# Mutating an antibody Fv against a DUF721 domain-containing protein

The target, from a Saprospiraceae bacterium: MKEEDQKIKGIIGKIFQKEDKLSRVYNNFSIDQIWRDTFGNVISNYTTSVKYYKGTLTVYISSAPLRQELDMSKDSVVKKLNAALKYKKVEKLVIR

The starting Fv, with heavy (HC) and light (LC) variable domains: VH: QVQLQESGPGLVKPSETLSLTCAVSGYSILGLSQLGWIRQPPGKGLEWIGSITVEGSANYNPSLKSRVTISVDTSKNQFSLKLSSVTAADTAVYYCAGIHFLTSNAWNWGQGTLVTVSS VL: QSVLTQPPSVSAAPGQKVTISCSGSSSNIGSNDVSWYQQLPGTAPKLLIYDNSERASGIPDRFSGSKSGTSATLGITGLQTGDEADYYCGTWDSSGRYVFGGGTKLEIK

Modelled complex:
């Protein structure tokens, strides 16, 4: 389980490094999975979608109180997420 | 920031049910990945009673499992403990606690409330 | 006996350094991150260290944590009389329980 997760994160990192147009589809899928794995089941269950474009990560949260808590912690959320990605790809977080 | 506060009777008779509520303020309970109860008998160490997620998935200390229920009410930003059939051995300070989604597997503690089981 | 083993007590002089050990197994410390808590006399426990080595908000850098294999260590430098307290380690185990060490009383002499 943990070893398989590390392999997946490694593969995702190699895709990001190549930076081609085809990798945009993979970036959105991989960041969605990393978001859900990083912050656990409660946040995952309230996350309706995750979108990534040119350094901006937009997450859609179905709970207004949870949106407020995430918004107040943006910097720490970005730091934790980039550590999980092993590449500093997220520059800005938008909570919607 | 996150404030947790226990409330409930400080004195409970043997064989009755100990019932406590934890009120979470300054923070949404949805930002806590685990909601837990931990107790400490006077002069002794910490004992995890159990925990629950906001979706209702609970885990209990096997030594207490048959007597423990933990519940959550997200609309009130609260969670609770019921411990049935208490004896003098259940006399302890009871803490509610939460695990913040950013601090992983670490408890943030309420102030604690002493519950004495006595006739 | 506690699932996680800590020395019952340690002592040192003001300004000195101590370490407090926490020994577990592959099913707890070996698989999960360790947290440390300080309990001053008559108060609730307070989070010191999470994720093995990360300091909680407001905790001075003279408190440090580390993990190696199935053991964890809390380090405190520049000891002050206000550090006299009980210290607990804690972690999840493979069965979904949270387990604590038995606690270590730090005496400042």

The site was largely helical. One stretch of the target supplied Phe39, Asn41, Val42, Ile43, Asn45 and Tyr46, and another ran from Pro65 through Glu69 and Leu70 to Ser76, Val77 and Lys80. CDR-H1 met Tyr46, Pro65 and Glu69, CDR-H2 lay over Val42, and CDR-H3 reached both stretches.

Antibody residues are numbered sequentially along each chain; residues without an HC or LC label belong to the target. Each trial was compared with the template, the best design up to that point. All structures and effects were computed, with the interface as the basis for comparison, and none was measured.

## Trial 1: HC S104Y

HC S104Y, in CDR-H3, was predicted to weaken binding. The serine had only grazed Lys80, and with tyrosine the complex could not be modelled reliably. The ring may have been too large for this spot.

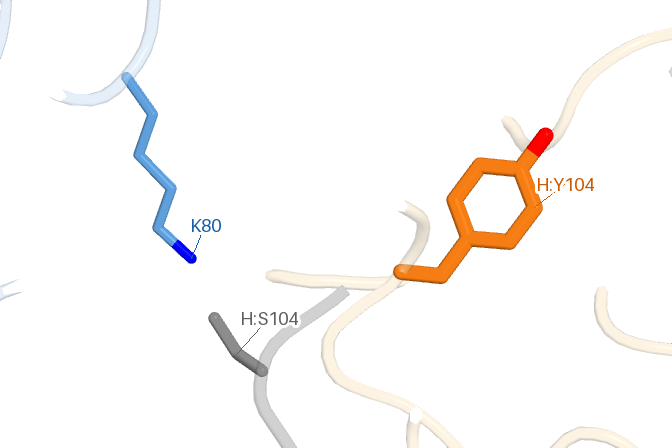
HC S104Y near Lys80, overlaid on the template's pose, with the old side chain gray, the new one orange and target residues blue. Throughout, dashed lines are the polar contacts of just the one model drawn; the text follows the consensus of the predictions, so the two can differ.

## Trial 2: HC S28H and F101L

With HC S28H and F101L together, predicted affinity fell. HC Ser28 had touched Pro65 and hydrogen-bonded to Glu69 through its backbone, while HC Phe101 had sat among Phe39, Ile43, Leu70 and Val77. Leucine might fill that hydrophobic patch less well, but the pose was uncertain and either mutation could have been responsible.

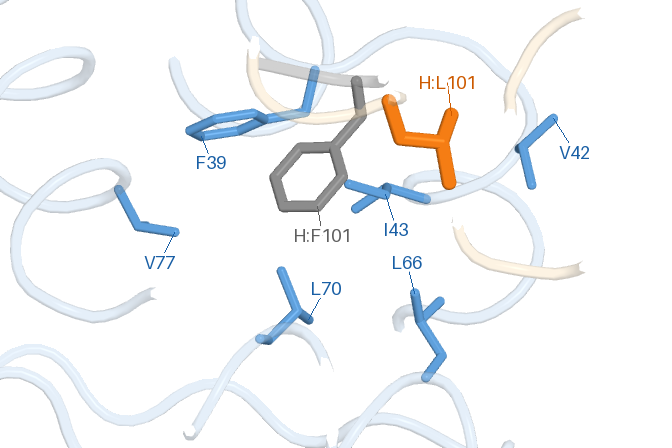
HC F101L with Phe39, Ile43, Leu70 and Val77.

## Trial 3: HC S104W

HC S104W was expected to hurt. As with tyrosine, a glancing contact with Lys80 gave way to an unreliable model, again suggesting little room for an aromatic ring.

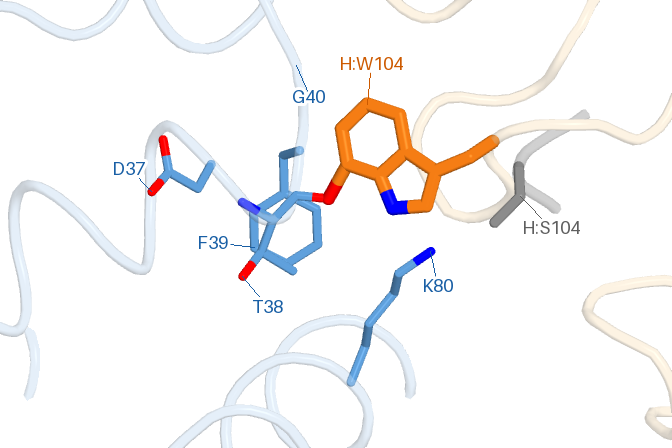
HC S104W with Asp37, Thr38, Phe39 and Lys80.

## Trial 4: HC L30R

Predicted affinity decreased with HC L30R, in CDR-H1. The leucine had rested against Tyr46, and the arginine variant found no convincing placement. A charged group was probably a poor replacement for that nonpolar contact.

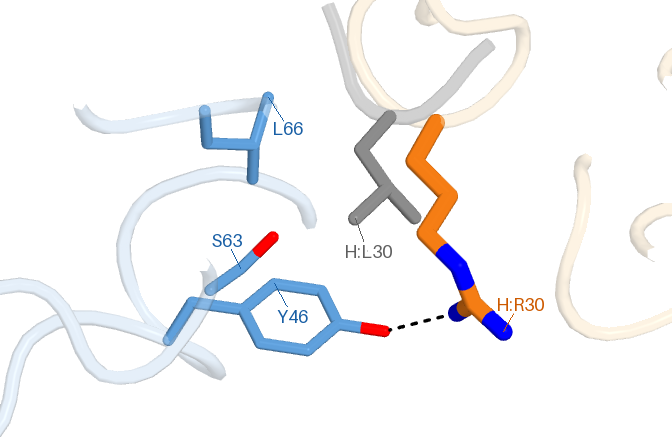
HC L30R with Tyr46, Ser63 and Leu66.

## Trial 5: HC L102W

HC L102W, in CDR-H3, was predicted to be tolerated, with little net change. Tryptophan kept the leucine's contacts with Ser76 and Val77 and reached Ser73, but touched Lys80 without the backbone hydrogen bond. Elsewhere HC Leu30 met Val42 and LC Glu54 formed a salt bridge with Lys79, while the hydrogen bonds from HC Ser28 to Glu69 and HC Glu55 to Asn45 disappeared. Gains and losses apparently cancelled, and the starting design remained the template.

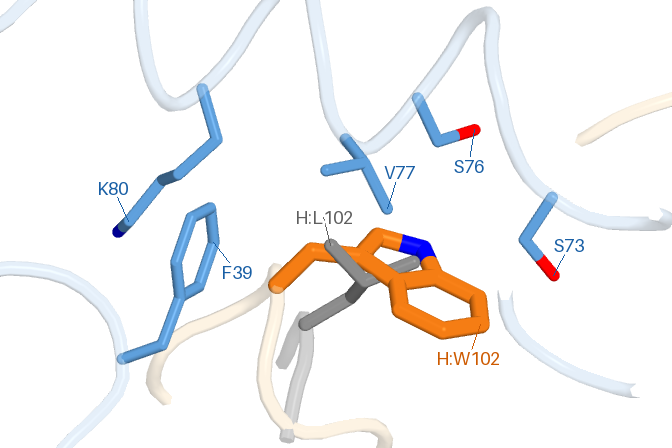
HC L102W with Ser73, Ser76, Val77 and Lys80.

## Trial 6: HC Y27E and E55L

Predicted affinity rose sharply with HC Y27E and E55L. In CDR-H2, HC Glu55 had touched Val42 and hydrogen-bonded to Asn45; leucine gave up that bond but lay across Asn41, Val42 and Asn45. In CDR-H1, HC Glu27 kept the tyrosine's contact with Glu69, though it brought like charges together. Covering Val42 with a nonpolar side chain seemed the likelier benefit, but the pair could not be separated here. Both mutations entered the template.

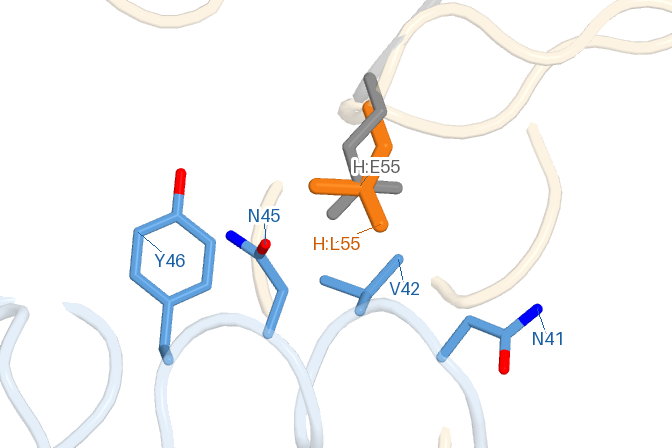
HC E55L with Asn41, Val42, Asn45 and Tyr46.

## Trial 7: HC E27Y and F101E

Combining HC E27Y with F101E was predicted to be severely damaging. No dependable pose emerged. Restoring tyrosine removed a like charge beside Glu69, so suspicion fell on the carboxylate introduced where HC Phe101 had met Phe39, Ile43, Leu70 and Val77. Burying a charge there would be costly, although this mutation was not tested alone.

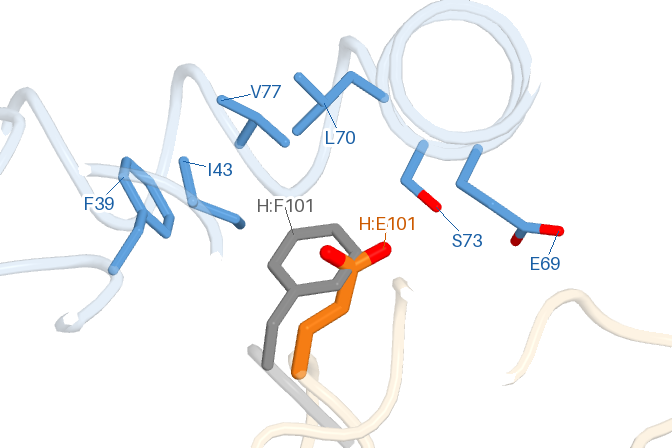
HC F101E, overlaid on the template's pose, with Phe39, Ile43, Leu70 and Val77.

## Trial 8: HC unchanged, LC W92S

LC W92S, in CDR-L3, was expected to help. Neither tryptophan nor serine made a consistent contact with the target, so the contacts did not explain the gain. The serine was carried forward.

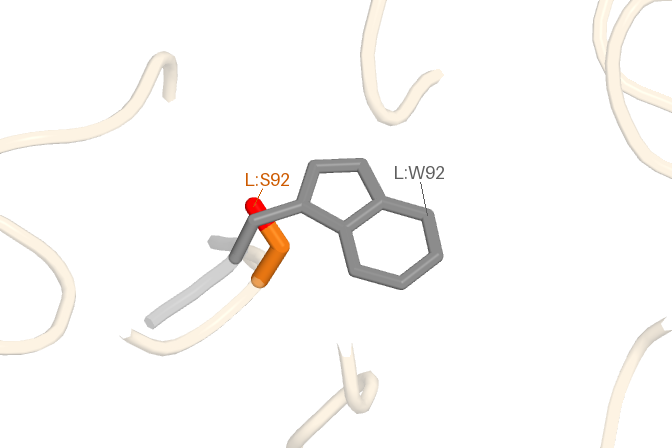
LC W92S, with no target residue near enough to be drawn.

## Trial 9: HC E27H

HC E27H was predicted to strengthen binding. Histidine stayed against Glu69 and replaced the like-charge pairing with a hydrogen bond. Relieving repulsion and offering the carboxylate a donor plausibly both contributed. This variant became the template.

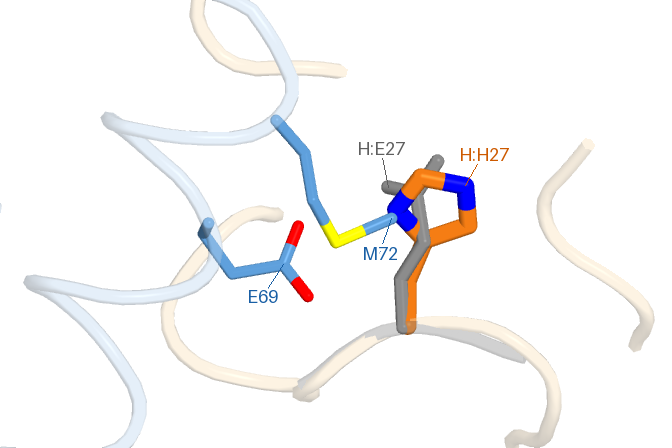
HC E27H with Glu69 and Met72.

## Trial 10: HC L102E

Predicted affinity fell with HC L102E. Glutamate kept the backbone hydrogen bond to Lys80 and added hydrogen bonds to Ser73 and Ser76, but lost the leucine's close fit against Ser76 and Val77. The new bonds may not have repaid the cost of drawing a charge out of water.

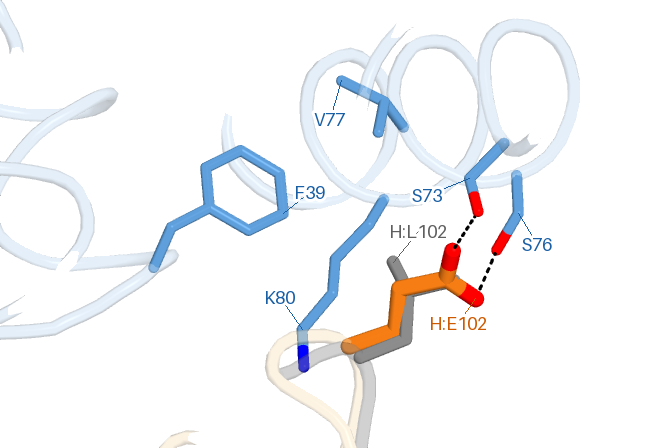
HC L102E with Ser73, Ser76, Val77 and Lys80.

## Trial 11: HC L55G

HC L55G was predicted to be damaging. Glycine kept no lasting contact where leucine had covered Asn41, Val42 and Asn45. As a lone mutation, it supported the idea that the leucine side chain itself contributed.

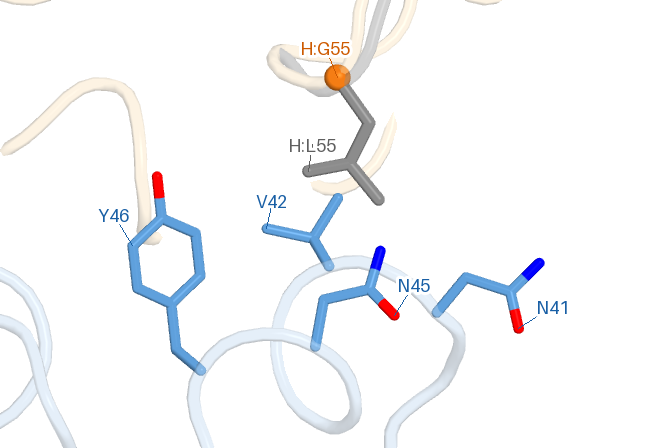
HC L55G with Asn41, Val42, Asn45 and Tyr46.

## Trial 12: HC T53W and L55Y

The CDR-H2 pair HC T53W and L55Y lowered predicted affinity. HC Thr53 had brushed Val42, whereas tryptophan made no regular contact. HC Tyr55 kept Val42 and both touched and hydrogen-bonded to Tyr46, but left Asn41 and Asn45. HC Leu30 also gained Val42, and HC Leu102 gained Phe39. These additions did not rescue the design, and the loss could not be assigned to either mutation.

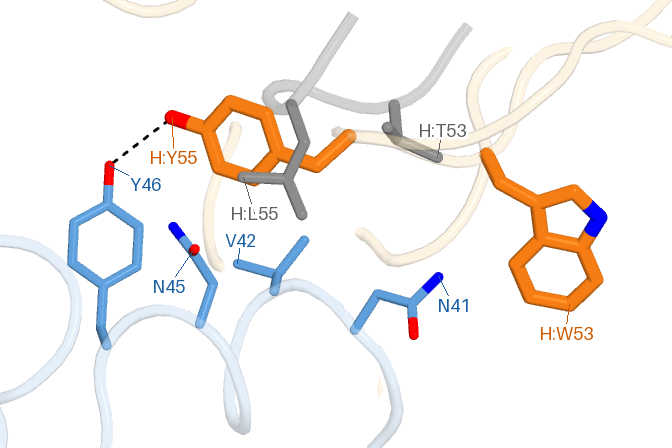
HC L55Y and T53W with Asn41, Val42, Asn45 and Tyr46.

## Trial 13: HC G31N and L55Y

HC G31N with L55Y was predicted to weaken binding greatly. In CDR-H1, the glycine had scarcely reached Glu69, while asparagine lay against it and formed a hydrogen bond. HC Tyr55 now touched only Asn45, abandoning Asn41 and Val42. That lost coverage may have outweighed the new bond, or the loop may have needed glycine's flexibility.

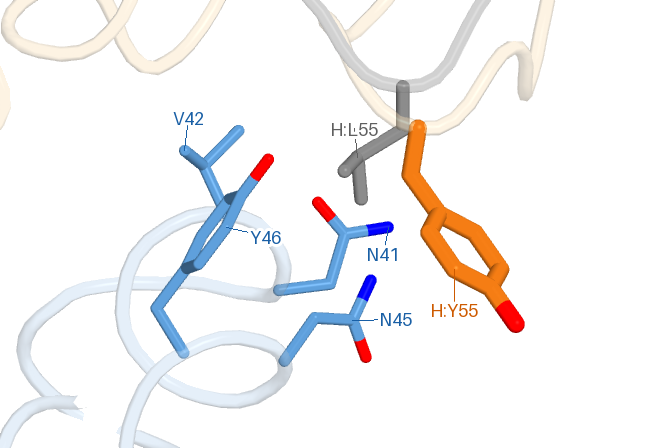
HC L55Y with Asn41, Val42, Asn45 and Tyr46.

## Trial 14: HC G31K and L55N

Predicted affinity decreased steeply with HC G31K and L55N. Lysine might in principle have paired with Glu69, which the glycine had skimmed, but the model was too uncertain to show contacts. Crowding in CDR-H1 and a polar replacement for the leucine over Val42 were both possible causes.

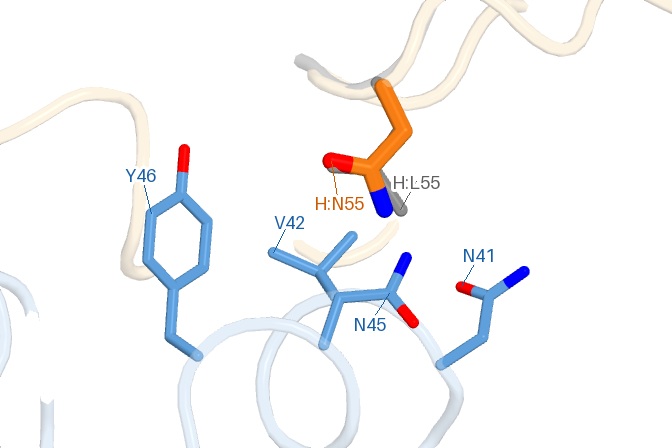
HC L55N with Asn41, Val42, Asn45 and Tyr46.

## Trial 15: HC H27Y and L55G

Together, HC H27Y and L55G were expected to hurt badly. HC Tyr27 touched Glu69 without the histidine's hydrogen bond, and HC Gly55 again lost Asn41, Val42 and Asn45. The drop exceeded that for HC L55G alone, suggesting that histidine suited Glu69 better than tyrosine did.

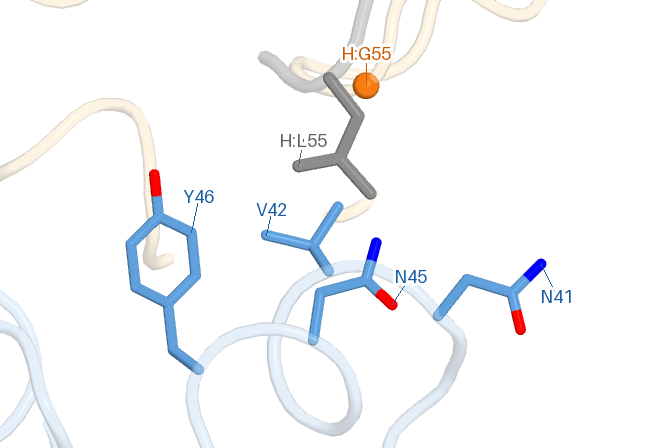
HC L55G with Asn41, Val42, Asn45 and Tyr46.

## Trial 16: HC S33Y

HC S33Y, in CDR-H1, caused a large fall in predicted affinity. Serine had made marginal contact with Val42, and tyrosine made equally marginal contact with Asn41 and Val42. So small a difference did not account for the result; the ring may have disturbed the neighbouring loops.

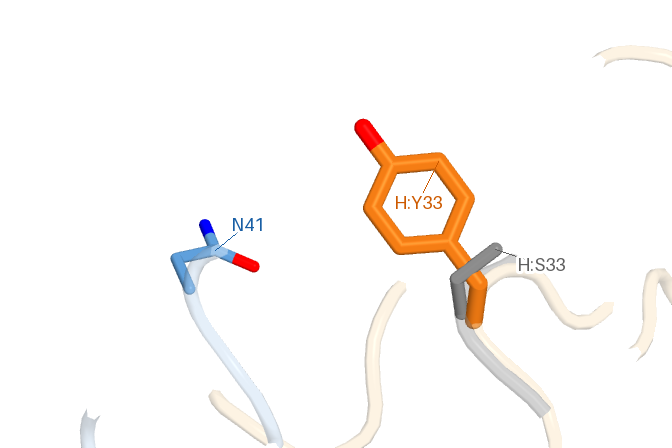
HC S33Y with Asn41.

## Trial 17: HC L102Y

Predicted affinity was essentially unchanged by HC L102Y. Tyrosine lay against Ser73 and Ser76, giving up Val77 and the backbone hydrogen bond to Lys80. As with tryptophan here, LC Glu54 gained a salt bridge to Lys79, which may have compensated. The template kept its leucine.

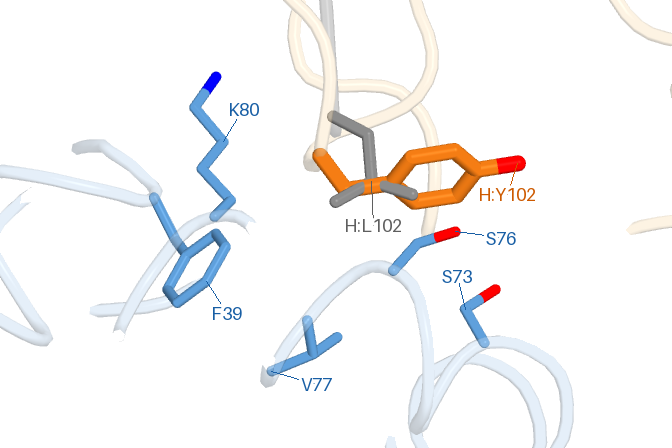
HC L102Y with Ser73, Ser76, Val77 and Lys80.

## Trial 18: HC L55W

HC L55W was predicted to be strongly damaging. Tryptophan retained Val42 and Asn45 and exchanged Asn41 for Tyr46, while HC Leu102 picked up Phe39. Contact was still extensive, so the size of the loss was not readily explained. The rigid ring may have fitted this helix less well than leucine.

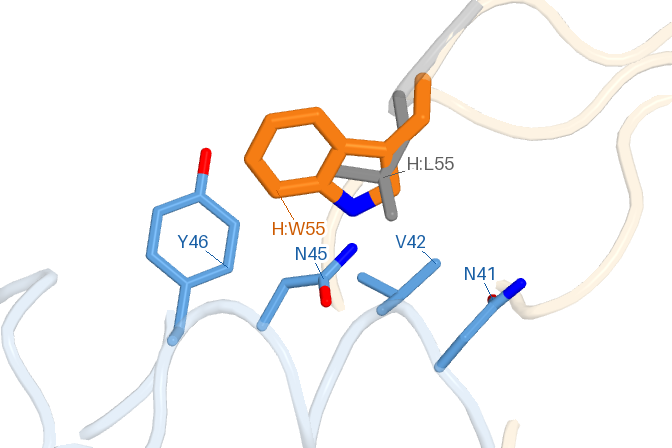
HC L55W with Asn41, Val42, Asn45 and Tyr46.

## The final design

The best design came from trial 9 and differed from the start by HC Y27H, HC E55L and LC W92S. Its predicted affinity was far higher, and its interface was modelled with confidence.

Its sequence: VH: QVQLQESGPGLVKPSETLSLTCAVSGHSILGLSQLGWIRQPPGKGLEWIGSITVLGSANYNPSLKSRVTISVDTSKNQFSLKLSSVTAADTAVYYCAGIHFLTSNAWNWGQGTLVTVSS VL: QSVLTQPPSVSAAPGQKVTISCSGSSSNIGSNDVSWYQQLPGTAPKLLIYDNSERASGIPDRFSGSKSGTSATLGITGLQTGDEADYYCGTSDSSGRYVFGGGTKLEIK

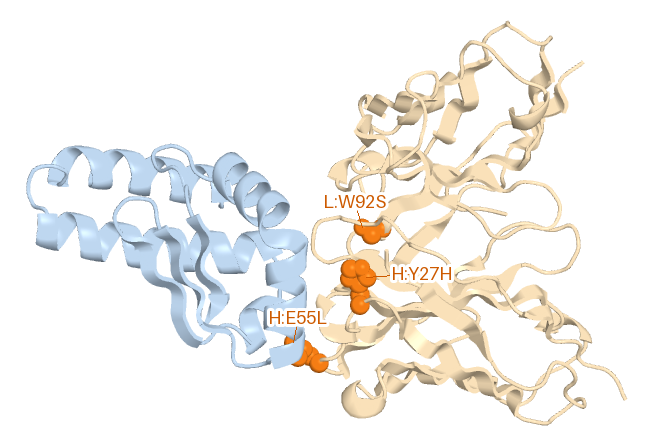
The whole final complex, with the target pale blue, the binder pale orange and the side chains that differ from the start as orange spheres.

## What this target wants

The predictions favored a mainly nonpolar heavy-chain interface with a few well-placed hydrogen bonds. HC Phe101 occupied the patch formed by Phe39, Ile43, Leu70 and Val77, and both variants replacing it fared worse, though each carried a second mutation. HC Leu30 covered Tyr46 and Leu66. Over Val42, beside HC Val54, the preferred residue at HC 55 was a medium-sized aliphatic one, leucine, with both glycine and tryptophan doing worse. Glu69 was best served by hydrogen bonds from HC His27 and the backbone of HC Ser28. HC 102 accepted leucine or a large aromatic near Ser76, and serine was favored over tryptophan at LC 92 for reasons the interface did not reveal.

The predictions argued against arginine at HC 30, against glutamate at HC 27, HC 102 and probably HC 101, and against aromatic rings in place of HC Ser33 or Ser104. HC Gly31 was best left alone, on the weaker evidence of paired mutations. An extra hydrogen bond was not enough when it came at the expense of nonpolar contact.